Q: How can a small helical binder cover a surface where leucines and tyrosines lie among charged side chains, which are costly to strip of water? The target is a bacterial transposase IS200-like domain-containing protein.

Its sequence is: MPYRKFPPDKGNFYHIYNRSVGQQTIFTCYRDYERALETLNFYSFDKPGIRFSHFYRLNPKEKDNFLNKLEREHTRIMDIIAFCFMPTHIHFAFKEIRDDGITTFMRKFQDSYAKYFNTKYKRVGALFQSMFKAERVLDDKSLVYVVNYIHLNPLKAGIVKTLKDLENYQGCSWTDYIGRRKLNFLNKSHILKQFKNRNDFATSSYSPNYNI

The starting 76-residue minibinder is: MLTREEKLVNVIVIHEYMSFAMYLLSRKGPDEEDIKAYREMKEIYKKAPSANLEELKEIKKELSEIHDKNEERVFR

In silico complex, binder last:
């Protein structure tokens, strides 16, 4: 995967995606999505201080306390702007903060989630294709397009049938952008700064613009 | 599902297909295939404002065919 450092004032925004091997379904139930979200949050920090396997064994209160401590005391290796966990593939919009941050994150996320999935479903072999794809997002308008693309994937693919179902799709960050969930690791500011408020953003995402 | 709701979902999906087409142009160095896909999708998208539900379903189908081919190419 090619990598190029950009000046800080231009930003290093990326659309990241990968597919499962052989179009294998990789998110099958609520707990699979829950694990993916925990893995996403945990590996977005540069130095969590414990192994993920130790973190995972903590009870819910201990997990919350640990993650809150990381939020206060540690630096993320990238901003998580948007995500979608589709049954057979994943999409992210990231702003890279650390050199190699996205590559490091993707390796750890995919290795960790694949181990979980293989153990749970008594499977062997690679879960994700060997090379994730990264496309640089060049400006704010393009970032809005990418985020809308990511958020609307479940509706486009027919995984959800209604806007209400989309608003409740656990695997998609749309739920957070409309205020139905509040994931502390999701950075909405790069998008929402371009709109009057979240309702203005949501309206723009749903309203067809036939004059394009 | 109510007809009005069905129409709205088709319109949103059609809008998303057009957003994908615009994304192809925002890629680093869009190639001839990106530009061709954008132009084709834009012409189909222009039919949507005057379309009834059955026509919207056909527009969505036409867009999905171009979209799926180009999504496959981009993710390769």
């Amino acid at each position: 995967m090619p990598y190029r450092k950009f000046p800080p004032d231009k930003g290093n925004f990326y659309h990241i995606y990968n597919r499962s091997v052989g179009q294998q379904t990789i998110f099958t139930c609520y707990r699979d999505y829950e694990r993916a979200l925990e893995t996403l949050n945990f590996y977005s920090f540069d130095k969590p201080g414990i192994r993920f396997s130790h973190f995972y064994r903590l009870n819910p209160k201990e997990k919350d306390n640990f993650l809150n401590k990381l939020e206060r005391e540690h630096t993320r290796i990238m901003d998580i702007i948007a995500f979608c966990f589709m049954p057979t593939h994943i999409h992210f919009a990231f702003k890279e903060i650390r050199d190699d941050g996205i590559t490091t994150f993707m390796r750890k996320f995919q290795d960790s989630y694949a181990k979980y999935f293989n153990t749970k479903y008594k499977r062997v072999g690679a879960l994700f294709q060997s090379m994730f794809k990264a496309e640089r997002v060049l400006d704010d308008k393009s970032l809005v397009y990418v985020v809308n693309y990511i958020h609307l994937n479940p509706l486009k693919a027919g995984i959800v049938k209604t806007l209400k179902d989309l608003e409740n799709y656990q695997g998609c960050s749309w739920t957070d952008y409309i205020g139905r969930r509040k994931l502390n690791f999701l950075n909405k500011s790069h998008i929402l700064k371009q709109f009057k408020n979240r309702n203005d953003f949501a309206t723009s995402s749903y309203s067809p613009n036939y004059n394009i | 599902m109510l007809t009005r709701e069905e129409k709205l979902v088709n319109v949103i999906v059609i809008h998303e297909y057009m957003s994908f087409a615009m994304y192809l142009l925002s890629r680093k160095g869009p190639d001839e295939e990106d530009i061709k896909a954008y132009r084709e999708m834009k012409e189909i998208y222009k039919k949507a404002p005057s379309a009834n539900l059955e026509e919207l379903k056909e527009i969505k189908k036409e867009l999905s065919e171009i979209h799926d081919k180009n999504e496959e190419r981009v993710f390769r």

A: That design lays helix 1 along the target's helices, with helix 3 alongside. All structures and mutation effects here are computed predictions, not measurements.

Q: In the binder's helix 3, F75 grazes target Y17, K133 and Y149. Is F75→L predicted to improve on the start?

A: No, it is a step backward. Leucine rests against target H15 and Y17, but the site may prefer an aromatic ring.

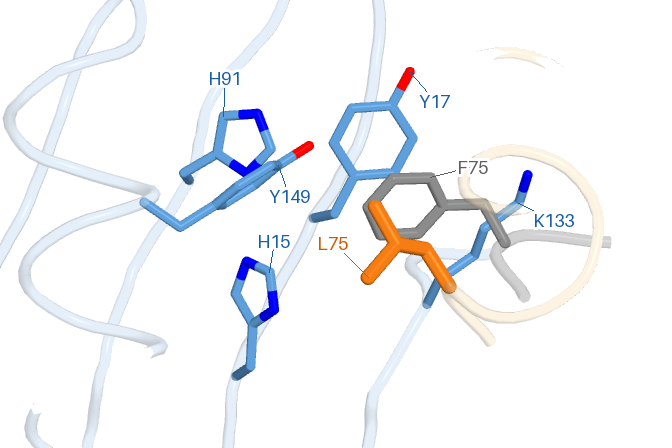
F75→L near target H15, Y17 and K133, with the old side chain gray, the new one orange and target residues blue. These views use one predicted model apiece and draw its polar contacts as dashes; a bond that most other predictions lack is treated as absent in the text.

Q: Binder E16, in helix 1, contacts target Y149 and L152 and forms a salt bridge with K156, while A48, in helix 2, has no stable contact. What would you expect from E16→I with A48→S?

A: Expect much weaker binding, with no reliable placement of the binder. Branched isoleucine may fit poorly, but neither mutation is tested alone.

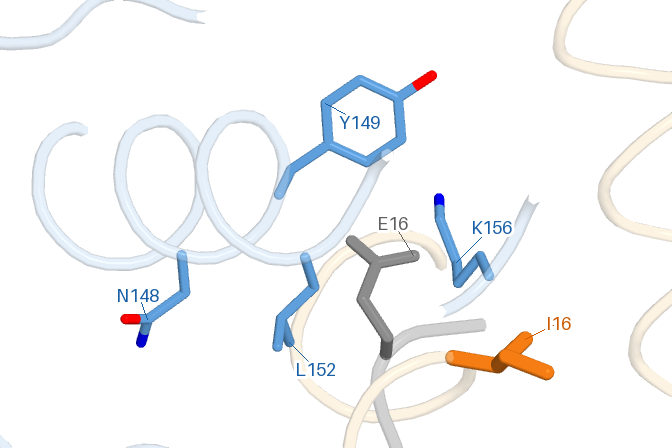
E16→I beside target Y149, L152 and K156.

Q: Y45, in helix 2, lies against target Y210 and I212. Is the Y45→M candidate stronger or weaker than the current lead?

A: Weaker, by prediction. Methionine keeps Y210 but loses I212, suggesting that the broad ring helps span them.

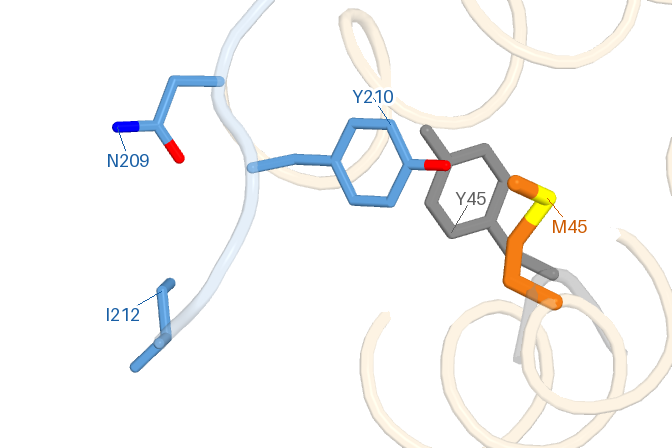
Y45→M beside target Y210 and I212.

Q: L8, in helix 1, touches target L163. What's the verdict on L8→F?

A: Neutral, with predicted binding about unchanged. Phenylalanine also reaches target Y206, so an added contact need not pay.

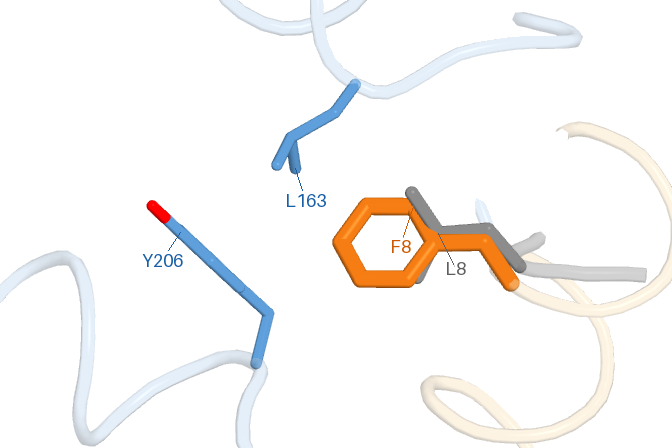
L8→F beside target L163 and Y206.

Q: Back at binder F75, with its glancing contacts, say whether F75→W raises binding.

A: It doesn't; modelled binding is flat. Tryptophan settles against target Y17 and K133, but binder R76 nears target R19, and their repulsion may offset any gain.

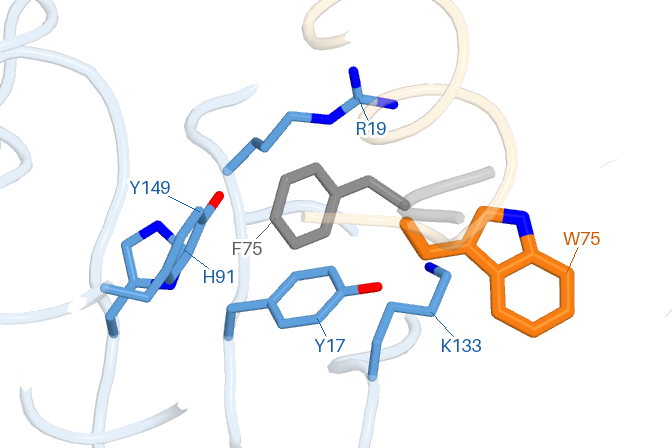
F75→W near target Y17, R19 and K133.

Q: I12, in helix 1, nestles among target L152, L163 and Y206. How does I12→M alter the interaction?

A: The predicted interaction is greatly diminished, and no dependable binding arrangement emerges. Flexible methionine may brace this hydrophobic patch less well than a stiffer side chain.

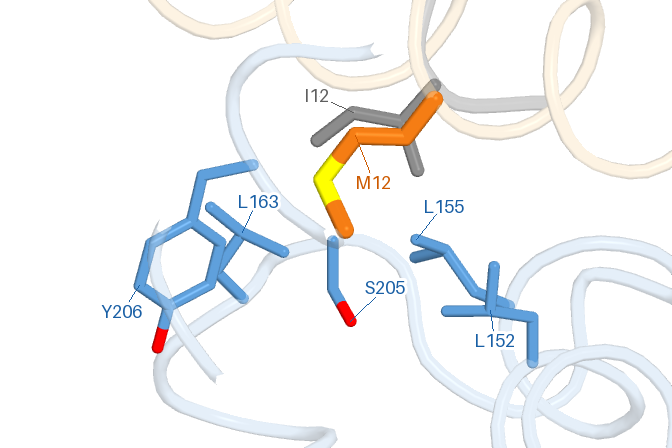
I12→M among target L152, L163 and Y206.

Q: M1, at the binder's N-terminus, only brushes target K161 and T162. Is M1→L predicted to be an improvement?

A: No, it is a large step backward, leaving the binder's placement uncertain. Such faint contacts don't explain it.

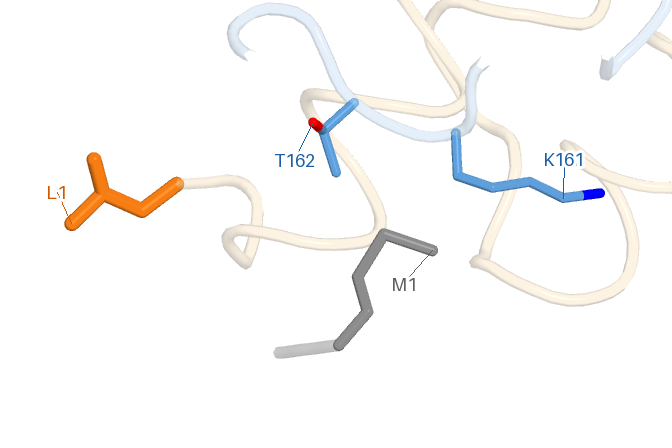
M1→L, overlaid on the earlier pose, near target K161 and T162.

Q: V13, in helix 1, touches target L155 and K156, while binder loop residue K28 has no lasting partner. What would you expect from V13→I with K28→E?

A: Expect stronger binding, probably; this candidate becomes the current lead. I13 keeps the same neighbours, and E28 pairs with target R136 and touches L138, although binder E16 loses its salt bridge. The new charge pair, fuller packing or both could be responsible.

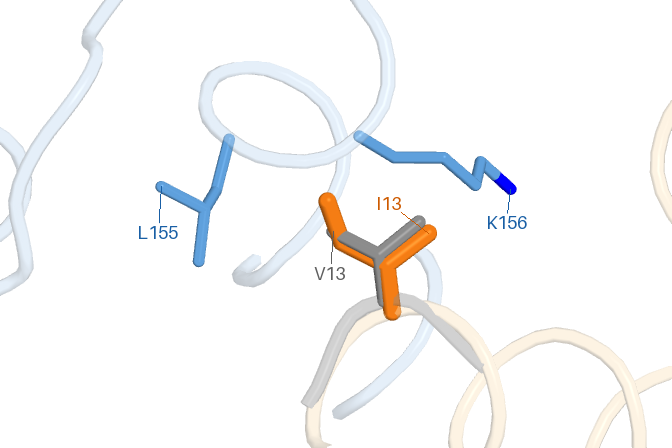
V13→I beside target L155 and K156.

Q: Y23, in helix 1, now contacts target Y145 and V146. Is Y23→M stronger or weaker?

A: Stronger in the prediction, and it is kept. Methionine retains both and adds target Y149, perhaps because it bends to fit. Binder S19 also gains a backbone hydrogen bond with target Y210.

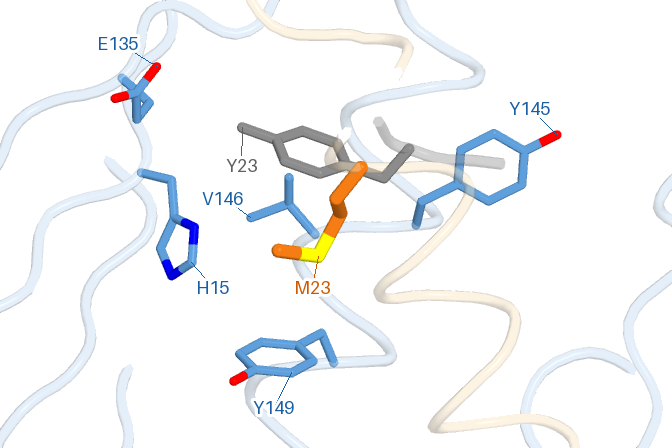
Y23→M among target Y145, V146 and Y149.

Q: V9, in helix 1, touches target L155, and the binder's terminal R76 makes a backbone hydrogen bond with target K133. What's the verdict on V9→Y with R76→K?

A: Unfavourable, with weaker predicted binding. Y9 hydrogen-bonds to L155's backbone and reaches target K161, while K76 only skims target R19 and K133. Binder L8 loses target L163, and binder H15 and M18 lose contacts with target Y210. Helix 1 may shift, though neither mutation can be singled out.

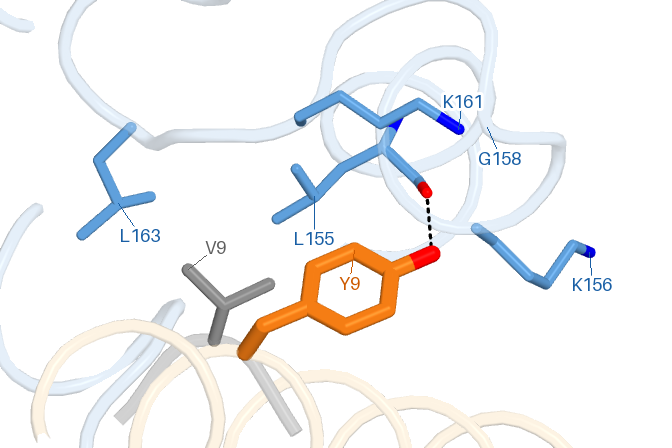
V9→Y near target L155, K161 and L163.

Q: Binder E16 still lies against target Y149, L152 and K156. Say whether E16→A raises binding.

A: It does in the prediction, and joins the current lead. Alanine touches only L152. Glutamate has already lost its salt bridge, so removing a partly buried charge plausibly helps, without the bulk of isoleucine.

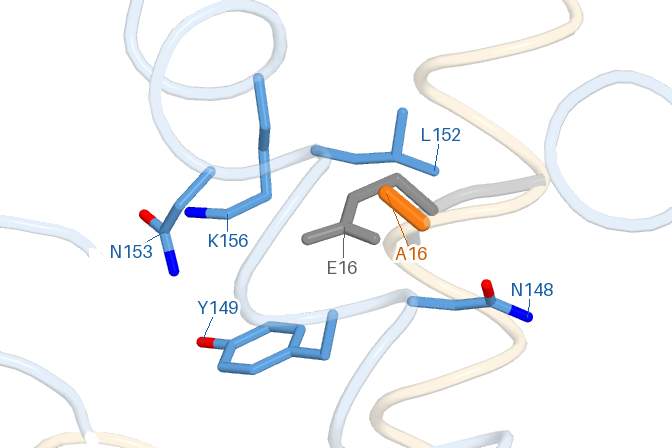
E16→A beside target Y149, L152 and K156.

Q: Binder F75 now rests on target H15, Y17 and K133. How does F75→H alter the interaction?

A: It leaves the computed interaction essentially unaltered. Histidine keeps target Y17 and K133, consistent with a flat ring being enough.

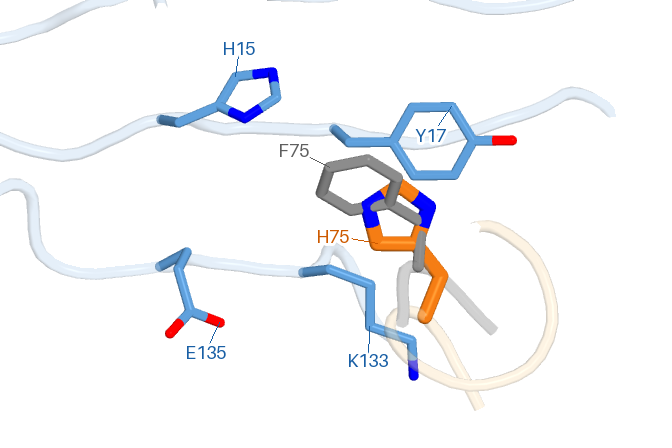
F75→H near target H15, Y17 and K133.

Q: Binder I12 now contacts target L152, L155, L163 and Y206. Is I12→Y predicted to be an improvement?

A: No, roughly equal, so isoleucine stays. Tyrosine keeps those partners. The patch apparently accepts a larger residue, so size alone is unlikely to explain methionine's result in the earlier design.

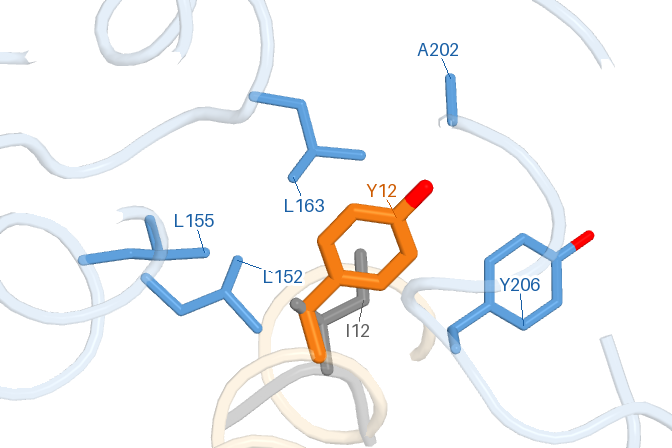
I12→Y among target L152, L155, L163 and Y206.

Q: The binder's own Y17, in helix 1, leans on target K156, and F75 on target H15, Y17 and K133. What would you expect from Y17→R with F75→W?

A: Expect far weaker binding. R17 still touches K156, and W75 adds contacts with target H91, R19 and Y149, but binder V9 and I13 lose target L155 and K156, respectively. Since F75→W alone is neutral in the starting design, suspicion falls on placing arginine beside a positive lysine, though the combination may matter.

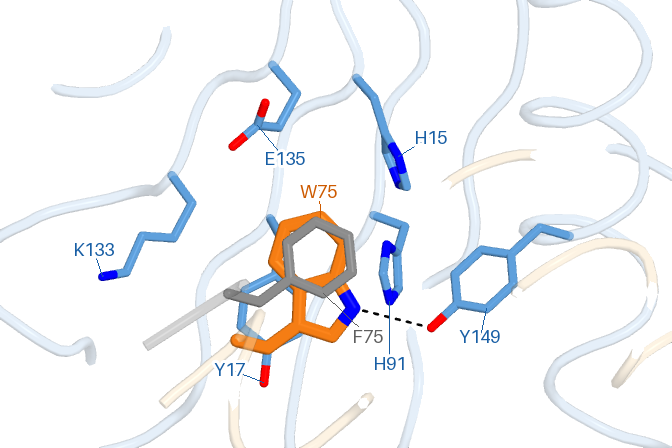
F75→W near target H15, Y17, H91 and Y149.

Q: Binder R76 now has no consistent partner. Is R76→Y stronger or weaker?

A: Neither; it is predicted to be on par with the current lead and is not kept. Tyrosine touches and hydrogen-bonds to target R19, which may be worth little at a mobile chain end.

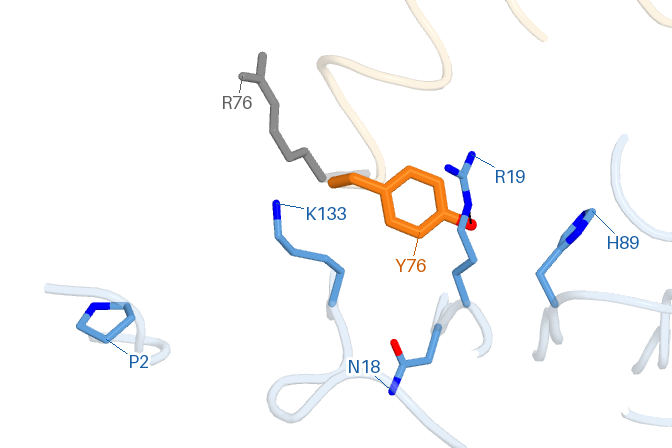
R76→Y near target R19 and K133.

Q: E71, in helix 3, hydrogen-bonds to target Y149. What's the verdict on E71→F?

A: Favourable: predicted binding improves, and the mutation is carried forward. Phenylalanine sits among target Y17, H91 and Y149, an aromatic cluster that probably suits a ring better than a carboxylate.

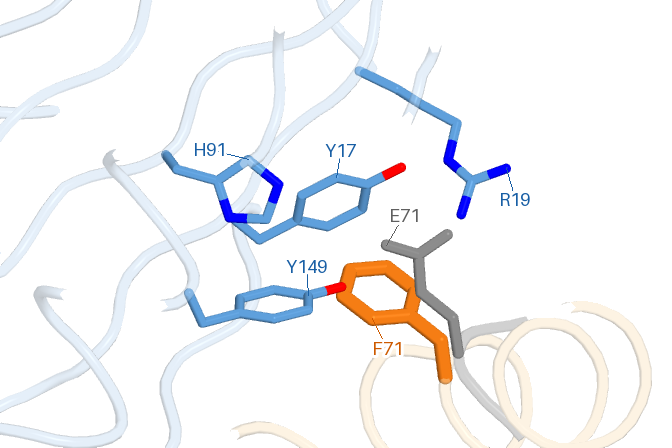
E71→F among target Y17, H91 and Y149.

Q: P30, in a binder loop, has no persistent target contact. Say whether P30→Y raises binding.

A: It doesn't; it lowers predicted binding. Tyrosine finds no partner either, and binder H15, M18 and S19 lose contacts with target Y210. Proline's rigidity may help position helix 1 from a distance.

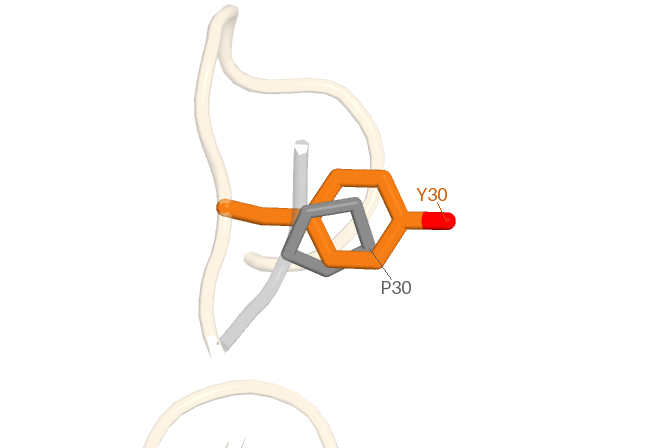
P30→Y, with no target residue close enough to draw.

Q: Which candidate is best overall?

A: The one carrying V13→I, E16→A, Y23→M, K28→E and E71→F, which is predicted to bind far better than the start, with a confidently modelled interface.

Its sequence is: MLTREEKLVNVIIIHAYMSFAMMLLSREGPDEEDIKAYREMKEIYKKAPSANLEELKEIKKELSEIHDKNFERVFR

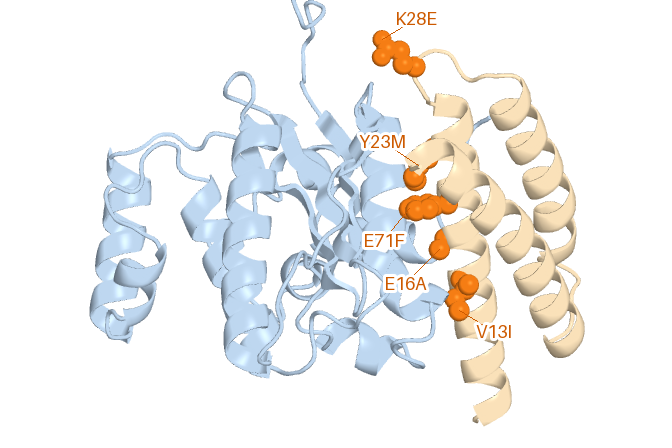
The final complex, with the target pale blue, the binder pale orange and the mutated side chains as orange spheres.

Q: What does this target want from a binder?

A: The predictions favour a largely hydrophobic face on helix 1. Binder L8, V9, I12 and I13 cover the patch formed by target L152, L155, L163 and Y206, with isoleucine or tyrosine acceptable at 12. Small alanine suits position 16, and flexible methionine suits 23. Binder H15, M18, S19 and Y45 hold target Y210.

On helix 3, they favour phenylalanine at 71 and an aromatic ring at 75, both against target Y17. Complementary charges line the edge, where binder R27, E28 and E72 pair with target E135, R136 and R19, respectively.

They disfavour methionine at 12 or 45, leucine at 1 or 75, tyrosine in place of the loop proline and, less certainly, isoleucine at 16 or a positive charge beside target K156. Extra contacts alone are a poor guide, especially when they come at the expense of helix 1's existing ones.